User: A phenylalanine sits among the strands that my nanobody is meant to cover on its target, a RelE/ParE family toxin from a type II toxin-antitoxin system. What does that surface ask of a binder?

Target: MIQRLAVVLSEGAIADLDSIVTHILDRGGSESVANSFVDRIKVRCGNIGNAPRGGRMRNDIVPGLRTVPFEHSAVIAYIVDDNFVHIVNIFYGGRDYETLMRDGGSSEAS

Starting nanobody: EVQLVESGGGLVQPGGSLRLSCAASGFSFDDMDNIGWVRRAPGKGEELVAYDNQIIWSTDYADSVKGRFTISADISKNTAYLQMNSLRVEDTAVYYCAKVELTPGYPTMHWGQGTLVTVSS

A model of the two together, with the target as the first chain:
Amino acid sequence: MIQRLAVVLSEGAIADLDSIVTHILDRGGSESVANSFVDRIKVRCGNIGNAPRGGRMRNDIVPGLRTVPFEHSAVIAYIVDDNFVHIVNIFYGGRDYETLMRDGGSSEAS
Amino acid sequence: EVQLVESGGGLVQPGGSLRLSCAASGFSFDDMDNIGWVRRAPGKGEELVAYDNQIIWSTDYADSVKGRFTISADISKNTAYLQMNSLRVEDTAVYYCAKVELTPGYPTMHWGQGTLVTVSS
Repeated sequence: MIQRLAVVLSEGAIADLDSIVTHILDRGGSESVANSFVDRIKVRCGNIGNAPRGGRMRNDIVPGLRTVPFEHSAVIAYIVDDNFVHIVNIFYGGRDYETLMRDGGSSEAS
Repeated sequence: EVQLVESGGGLVQPGGSLRLSCAASGFSFDDMDNIGWVRRAPGKGEELVAYDNQIIWSTDYADSVKGRFTISADISKNTAYLQMNSLRVEDTAVYYCAKVELTPGYPTMHWGQGTLVTVSS
């Protein structure tokens, strides 16, 4: 039985979205390209709520952690409780997110 | 400091309507992107009744209130609302406005003090 959960973004995840925009612009991407990519990430985040337990379990990093890949270039990290999918971070560019998450979930290393 | 103050509760008959308000202070309403309504009935745990996430364009309702409750906000007043229509006795609860804490790490929720809604004949 599939039950949708509401999706919430942590401050770290919101900061990650801003950093992704900045990163794309800094590498010569257009504002249109950056905004389109971020908008698609946001849609994906919302859709995690339709199948909250579909992501890869990563209890080896942080208890309860799950991840989903996005377009081969980002990883959406989240946890699930009775009411919410909590988006903890969105890592872009093939970063070693596992180390970042063990250090408290900082998203600013790239 | 962040404060959330609920109002608009009261006694109403089954089938009636109420609009709850949540006045926010200590932050700009741009930070109201993750505001929800939680209720706690006597002897029961918390139930998330409505949640609006403007960042991802998602609005969610508990199955028990779908089609009857509507969440909304007025950014100019830093105020969120819960419109409750077709109220039932089982909607009786203390209703809390809740904001997801956006610090790094595990998210937490900030609560207001609550407003009592009683649905009774």

Advisor: That residue, target Phe84, meets binder Leu48, Tyr51 and Met109. The nanobody's CDR2 loop reaches from the target strand around Val7 to the helix bearing Lys42, while CDR3 lies over target Val8, Ile79 and His86. Numbering is sequential along each chain, not by an antibody scheme. All structures and binding outcomes here are computed predictions, not measurements. Each variant is built on the reference, the best design so far.

User: What happens with I56L and P107L?

Advisor: Binder Ile56 rests against target Val7, Leu9 and Lys42, and binder Pro107 against target His86. Predicted binding is far weaker, with no reliable placement of the nanobody. Leucine branches differently from isoleucine and lacks proline's rigid ring, so either change could be responsible.

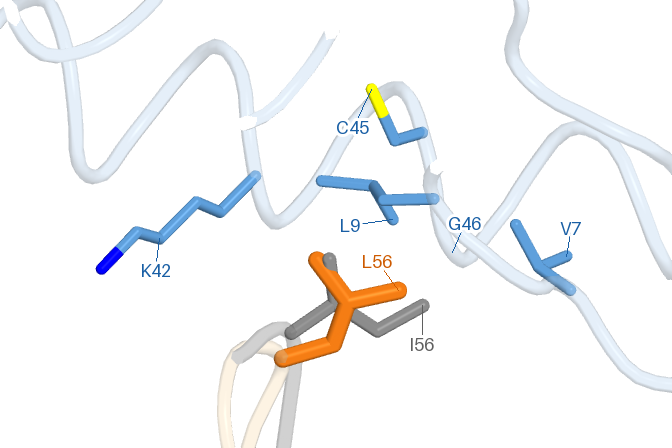
I56L near target Val7, Leu9 and Lys42, with the old side chain gray, the new one orange and target residues blue. Throughout, dashed lines are the polar contacts of just the one model drawn; the description keeps to bonds found in a majority of the models.

User: How about N53M with W57F?

Advisor: Binder Asn53 hydrogen-bonds to the backbone of target Val7, and Trp57 lies on the target's Asp39 and Lys42. The pair is predicted to be strongly deleterious. The pose is uncertain, but methionine cannot replace the amide's hydrogen bonding, which may contribute.

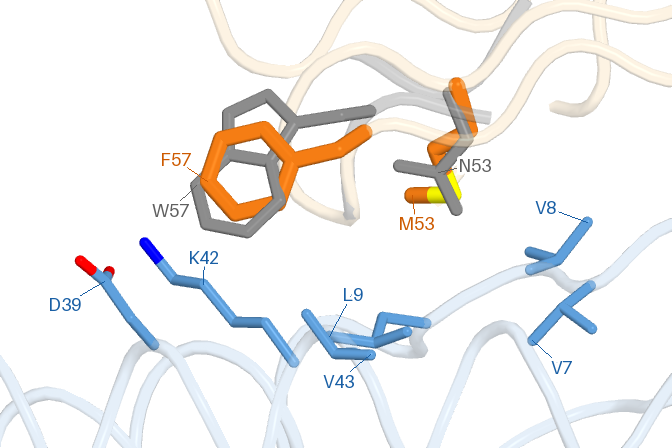
N53M and W57F beside target Val7, Asp39 and Lys42.

User: And I56D with M109W?

Advisor: Ile56 sits by target Val7, Leu9 and Lys42, and Met109 touches target Phe84. This variant scores far below the reference and has no dependable pose. Burying a charge is probably costly, though the bulky tryptophan could also interfere.

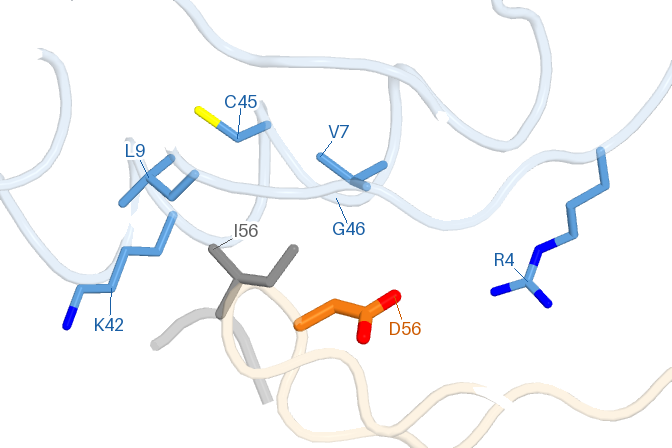
I56D among target Arg4, Val7, Leu9 and Lys42.

User: What do I55V and L102Y do?

Advisor: Both old side chains touch target Ile14, and Leu102 shares a backbone hydrogen bond with target Glu11. Predicted binding is much stronger, so both replacements enter the reference.

Tyr102 lies against target Leu9, Ser10 and His86 and hydrogen-bonds to the histidine, while Val55 only grazes the target. Binder Val100 gains target Phe84, although binder Tyr51 and Tyr106 lose target Ala6 and Ile79, respectively. Tyrosine's reach across the strands is a plausible cause, but the two effects are not separated.

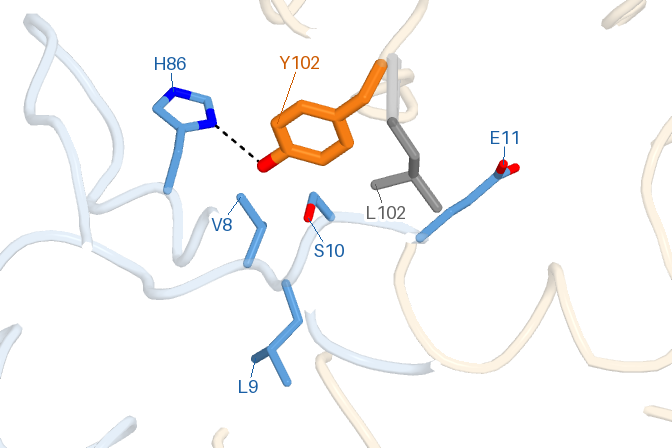
L102Y near target Leu9, Ser10, Glu11 and His86, with the old binder laid onto the new pose.

User: What about V100I and P107E?

Advisor: Val100 contacts target Val8 and Phe84, and Pro107 contacts target His86. Together the replacements are predicted to destabilize the complex greatly. Ile100 keeps only Phe84, and Glu107 approaches target Asp81, where like charges probably repel. Binder Tyr102 also loses its hydrogen bond to His86.

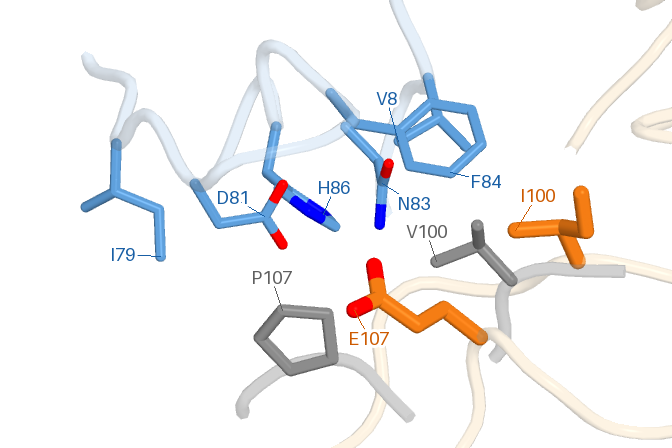
V100I and P107E with target Val8, Asp81, Phe84 and His86.

User: How do Y51W and W57Y fare?

Advisor: Tyr51 touches target Val8 and Phe84, while Trp57 covers target Asp39, Lys42 and Val43. The variant scores far below the reference. Trp51 keeps its neighbors and adds target Ala6, and Tyr57 hydrogen-bonds to Asp39 and keeps Lys42 but leaves Val43. These contacts do not explain so large a drop.

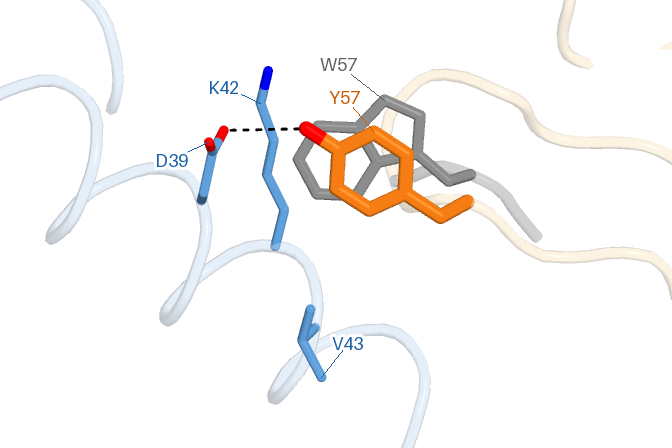
W57Y against target Asp39, Lys42 and Val43.

User: Suppose I56L comes with P107Q?

Advisor: Ile56 nestles against target Val7, Leu9 and Lys42, with Pro107 on target His86. Predicted binding is much weaker, and no trustworthy pose emerges. Leucine preserves hydrophobicity, so the cause may be its shape, the lost proline or both.

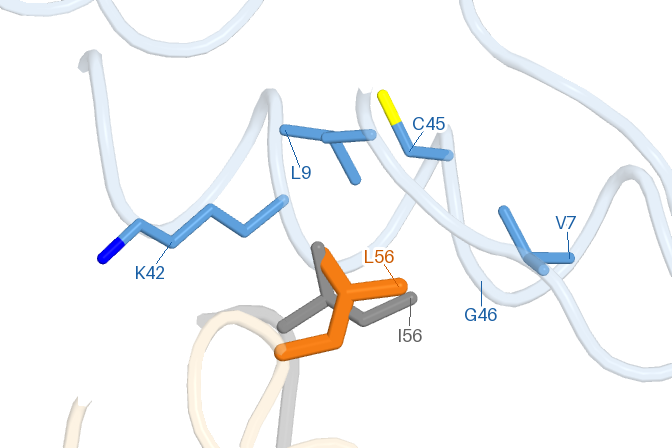
I56L surrounded by target Val7, Leu9, Lys42 and Cys45.

User: What follows from N34Q and E101T?

Advisor: Neither Asn34, in CDR1, nor Glu101, in CDR3, touches the target steadily. The pair is predicted to be highly beneficial, and both are carried forward.

Gln34 contacts target Val8 and Leu9 and hydrogen-bonds to the Leu9 backbone. Its extra methylene probably brings the amide within reach of the strand. Thr101 makes no steady contact, but could help indirectly. Meanwhile binder Tyr51 regains target Ala6, and binder Trp57 and Tyr102 let go of target Val43 and His86, respectively.

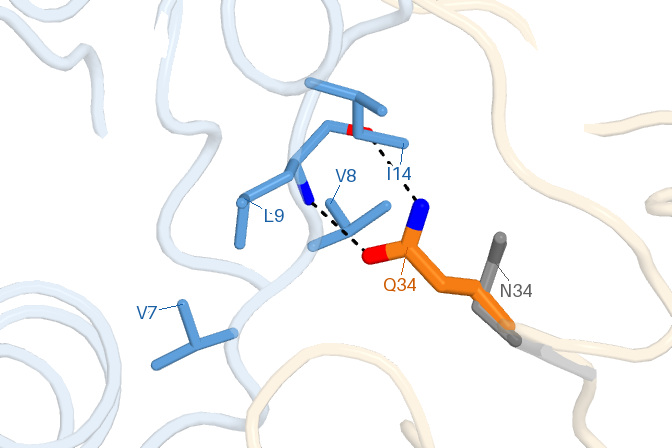
N34Q alongside target Val7, Val8, Leu9 and Ile14.

User: And Y102I with P107T?

Advisor: Tyr102 now rests on target Ser10, Ile79 and Val88, and Pro107 on target Ile79 and His86. Predicted binding is weaker. Ile102 touches target Val8, Ser10 and His86, while Thr107 keeps only His86. Neither reaches Ile79, suggesting poorer coverage of that hydrophobic patch.

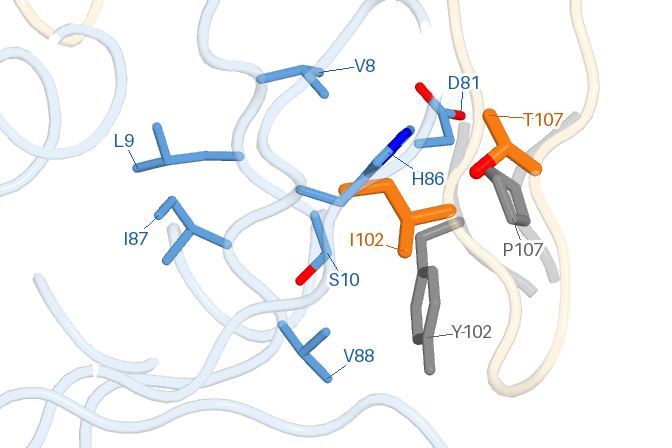
Y102I and P107T near target Val8, Ser10, His86 and Val88.

User: What is the effect of Q34V and Y102V?

Advisor: Gln34 bonds to the target's Leu9 backbone, and Tyr102 spans target Ser10, Ile79 and Val88. This combination scores far below the reference, without a credible pose. Valine is short and has no hydrogen-bonding side chain, so it may fall short at either site.

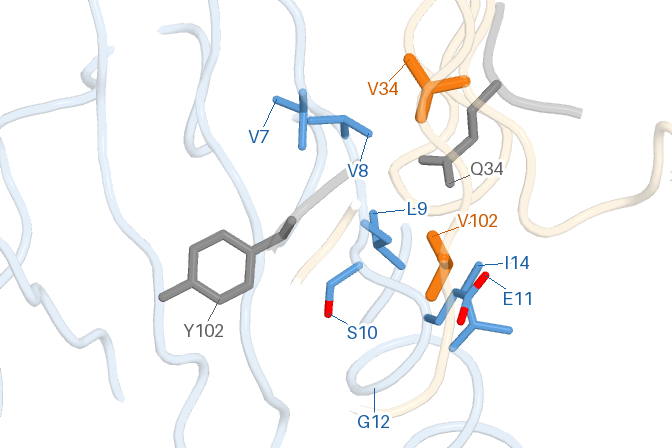
Q34V and Y102V near target Val8, Leu9 and Ser10, with the variant laid onto the earlier design's pose.

User: How about V100I with P107Q?

Advisor: Val100 meets target Val8 and Phe84, and Pro107 meets target Ile79 and His86. The change is predicted to be strongly deleterious. Ile100 retains both neighbors, and Gln107 hydrogen-bonds to His86 but leaves Ile79. The new bond may not repay the loss of proline's fit and rigidity, or isoleucine may crowd its site.

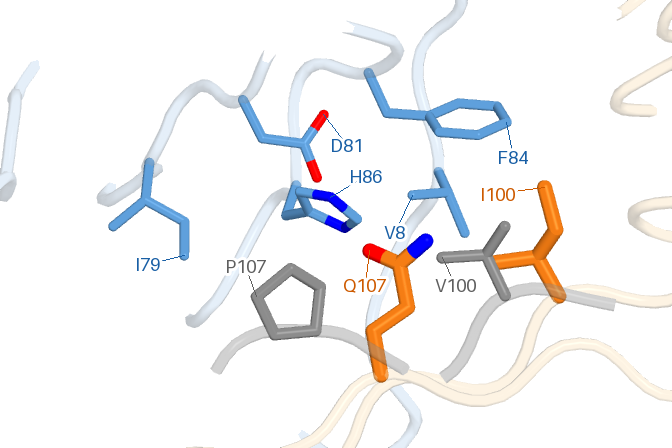
V100I and P107Q beside target Val8, Ile79, Phe84 and His86.

User: What about Q34F and I56T?

Advisor: Gln34 lies along target Val8 and Leu9, and Ile56 against target Val7, Leu9 and Lys42. Predicted binding is far weaker, and the nanobody's position is unresolved. Phenylalanine cannot make glutamine's hydrogen bond, and threonine offers less nonpolar surface than isoleucine, so both are suspects.

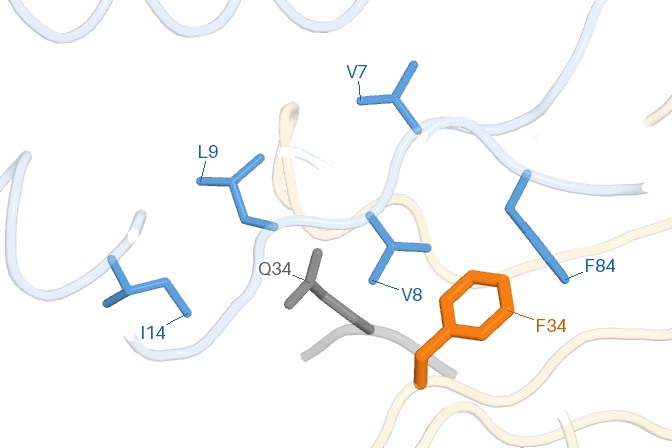
Q34F with target Val8, Leu9 and Phe84.

User: And W57D with S58T?

Advisor: Trp57 leans on target Asp39 and Lys42, and Ser58 hydrogen-bonds to target Arg4. The pair is predicted to be roughly neutral, and the reference stays. Asp57 has no steady contact, and Thr58 just brushes target Arg4 and Gly46. The old contacts therefore seem dispensable here, which hints that the earlier losses involving Trp57 owe more to N53M and Y51W.

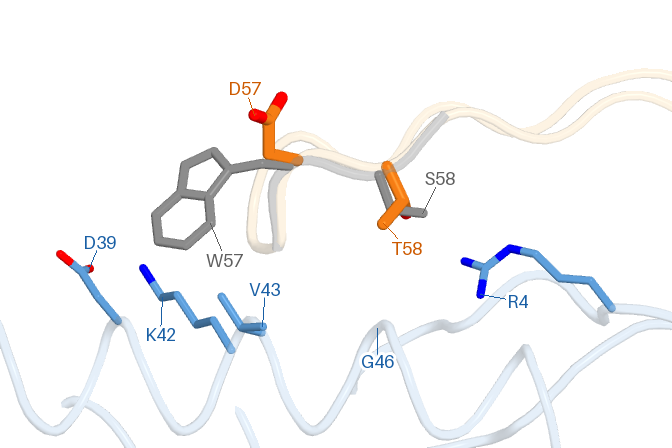
W57D and S58T near target Arg4, Asp39, Lys42 and Gly46.

User: What if Q34F is paired with I56D?

Advisor: Gln34 and Ile56 both touch target Leu9, with Val8 and Val7 as their respective strand neighbors. These replacements are predicted to destabilize the complex severely, leaving no reliable pose. Removing the bond to the target's backbone while putting a carboxylate among nonpolar groups is a likely explanation.

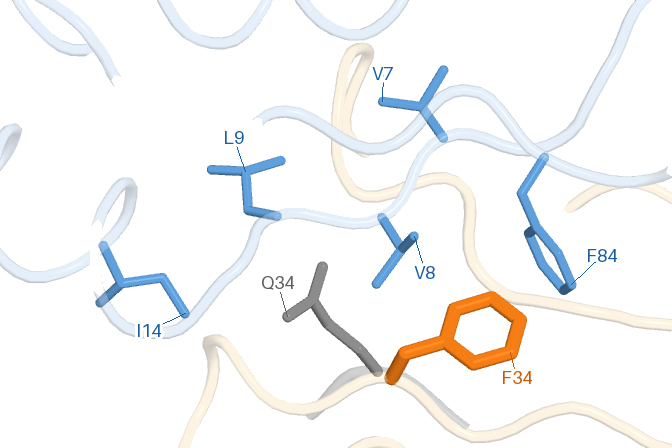
Q34F near target Val7, Val8 and Leu9, with the variant superimposed on the earlier design's pose.

User: How do Y51L and S58P compare with the reference?

Advisor: Tyr51 covers target Ala6, Val8 and Phe84, and Ser58 bonds to target Arg4. The variant scores far below it and cannot be placed with confidence. Leucine may cover the patch less well than a flat ring, and proline could distort CDR2.

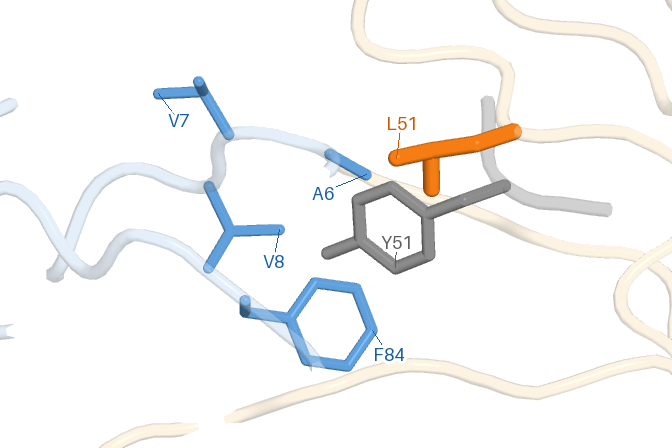
Y51L over target Ala6, Val8 and Phe84.

User: What do I56E and P107L give?

Advisor: Ile56 adjoins target Val7, Leu9 and Lys42, and Pro107 adjoins target Ile79 and His86. Much weaker binding is predicted, with an uncertain pose. A nearby lysine may not compensate for putting glutamate in a greasy site, though the lost proline could also account for this.

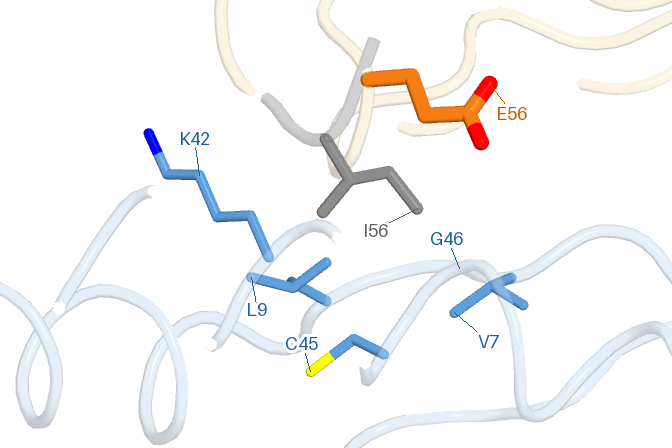
I56E among target Val7, Leu9 and Lys42.

User: And V100H with P107S?

Advisor: Val100 touches target Val8 and Phe84, while Pro107 rests on target Ile79 and His86. This variant scores below the reference. His100 keeps both contacts, but Ser107 only skims His86. Reduced packing and a looser loop are plausible causes, although histidine may share the cost.

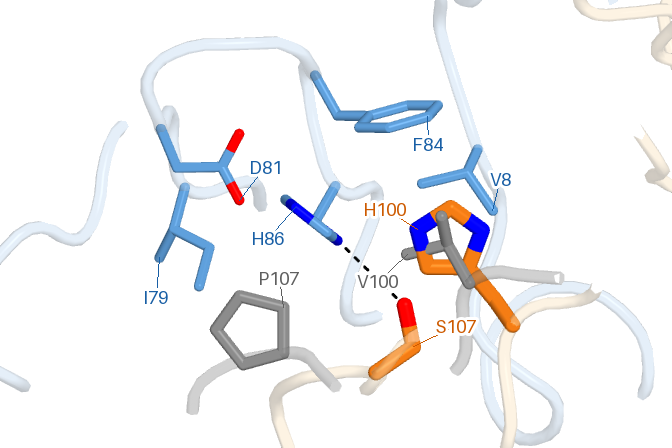
V100H and P107S with target Val8, Ile79, Phe84 and His86.

User: What happens with V55M and I56E?

Advisor: Val55 contacts target Ile14, and Ile56 contacts target Val7, Leu9 and Lys42. The pair is predicted to be highly deleterious, and no convincing pose remains. With binder Pro107 intact, this adds to the suspicion of charge at position 56, though the longer methionine is not cleared.

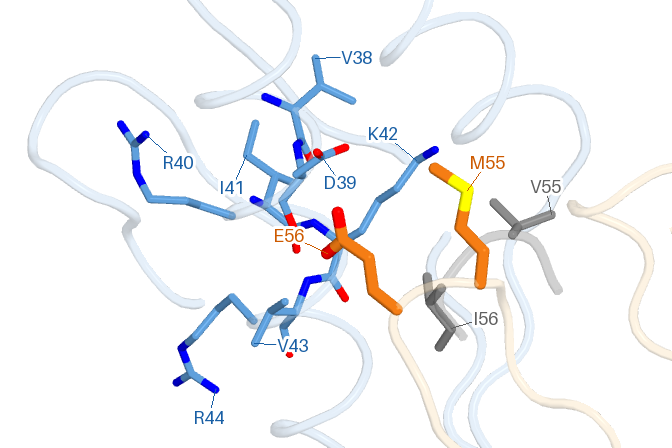
V55M and I56E by target Asp39, Lys42 and Val43, with the variant laid onto the earlier design's pose.

User: What about Y51I and P107G?

Advisor: Tyr51 sits over target Ala6, Val8 and Phe84, and Pro107 over target Ile79 and His86. Predicted binding is far weaker. The pose shifts, Ile51 scarcely reaches its patch, and Gly107 has no lasting contact. New contacts elsewhere, including binder Thr101 with target Glu11, apparently cannot offset the lost packing.

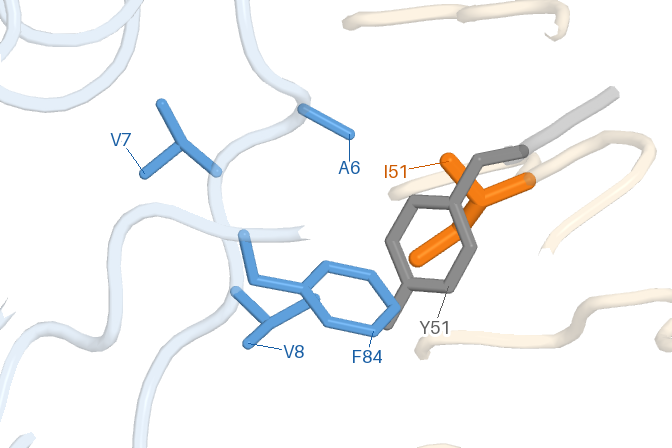
Y51I facing target Ala6, Val8 and Phe84.

User: Which design comes out best, and what does this target want?

Advisor: The best carries N34Q, I55V, E101T and L102Y. It scores far above the start, and its interface is predicted with confidence.

Its sequence: EVQLVESGGGLVQPGGSLRLSCAASGFSFDDMDQIGWVRRAPGKGEELVAYDNQVIWSTDYADSVKGRFTISADISKNTAYLQMNSLRVEDTAVYYCAKVTYTPGYPTMHWGQGTLVTVSS

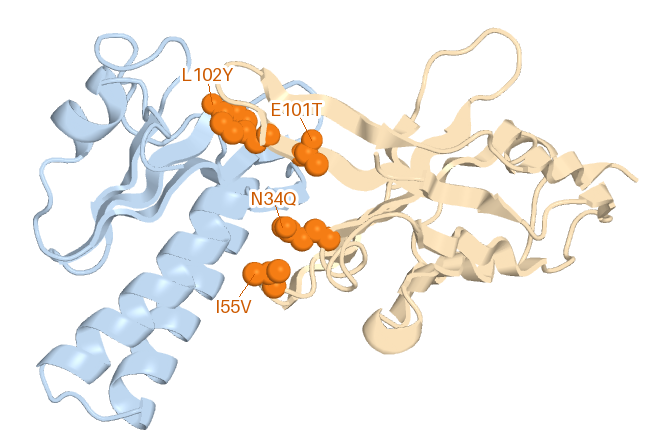
The whole final complex, with the target pale blue, the binder pale orange and side chains that differ from the start as orange spheres.

The predictions favor a binder that hydrogen-bonds to the target's exposed strand backbone and covers the hydrophobic side chains around it. Because the replacements come in pairs, preferences at single positions remain inferences.

Binder Gln34 and Asn53 supply amides for the backbone of target Leu9 and Val7. Isoleucine at binder position 56 suits the site formed by target Val7, Leu9 and Lys42. Binder Tyr51 and the compact Val100 cover target Val8 and Phe84, while Tyr102 and the rigid Pro107 together cover target Ile79, His86 and Val88. Binder positions 57 and 58 appear more forgiving, at least of aspartate and threonine together.

The predictions disfavor polar, charged or differently branched side chains at binder position 56, loss of the amides at 34 and 53, and replacement of Tyr51, Val100, Tyr102 or Pro107. They also argue against placing an acid beside target Asp81, and against assuming that a chemically similar side chain will fit the same space.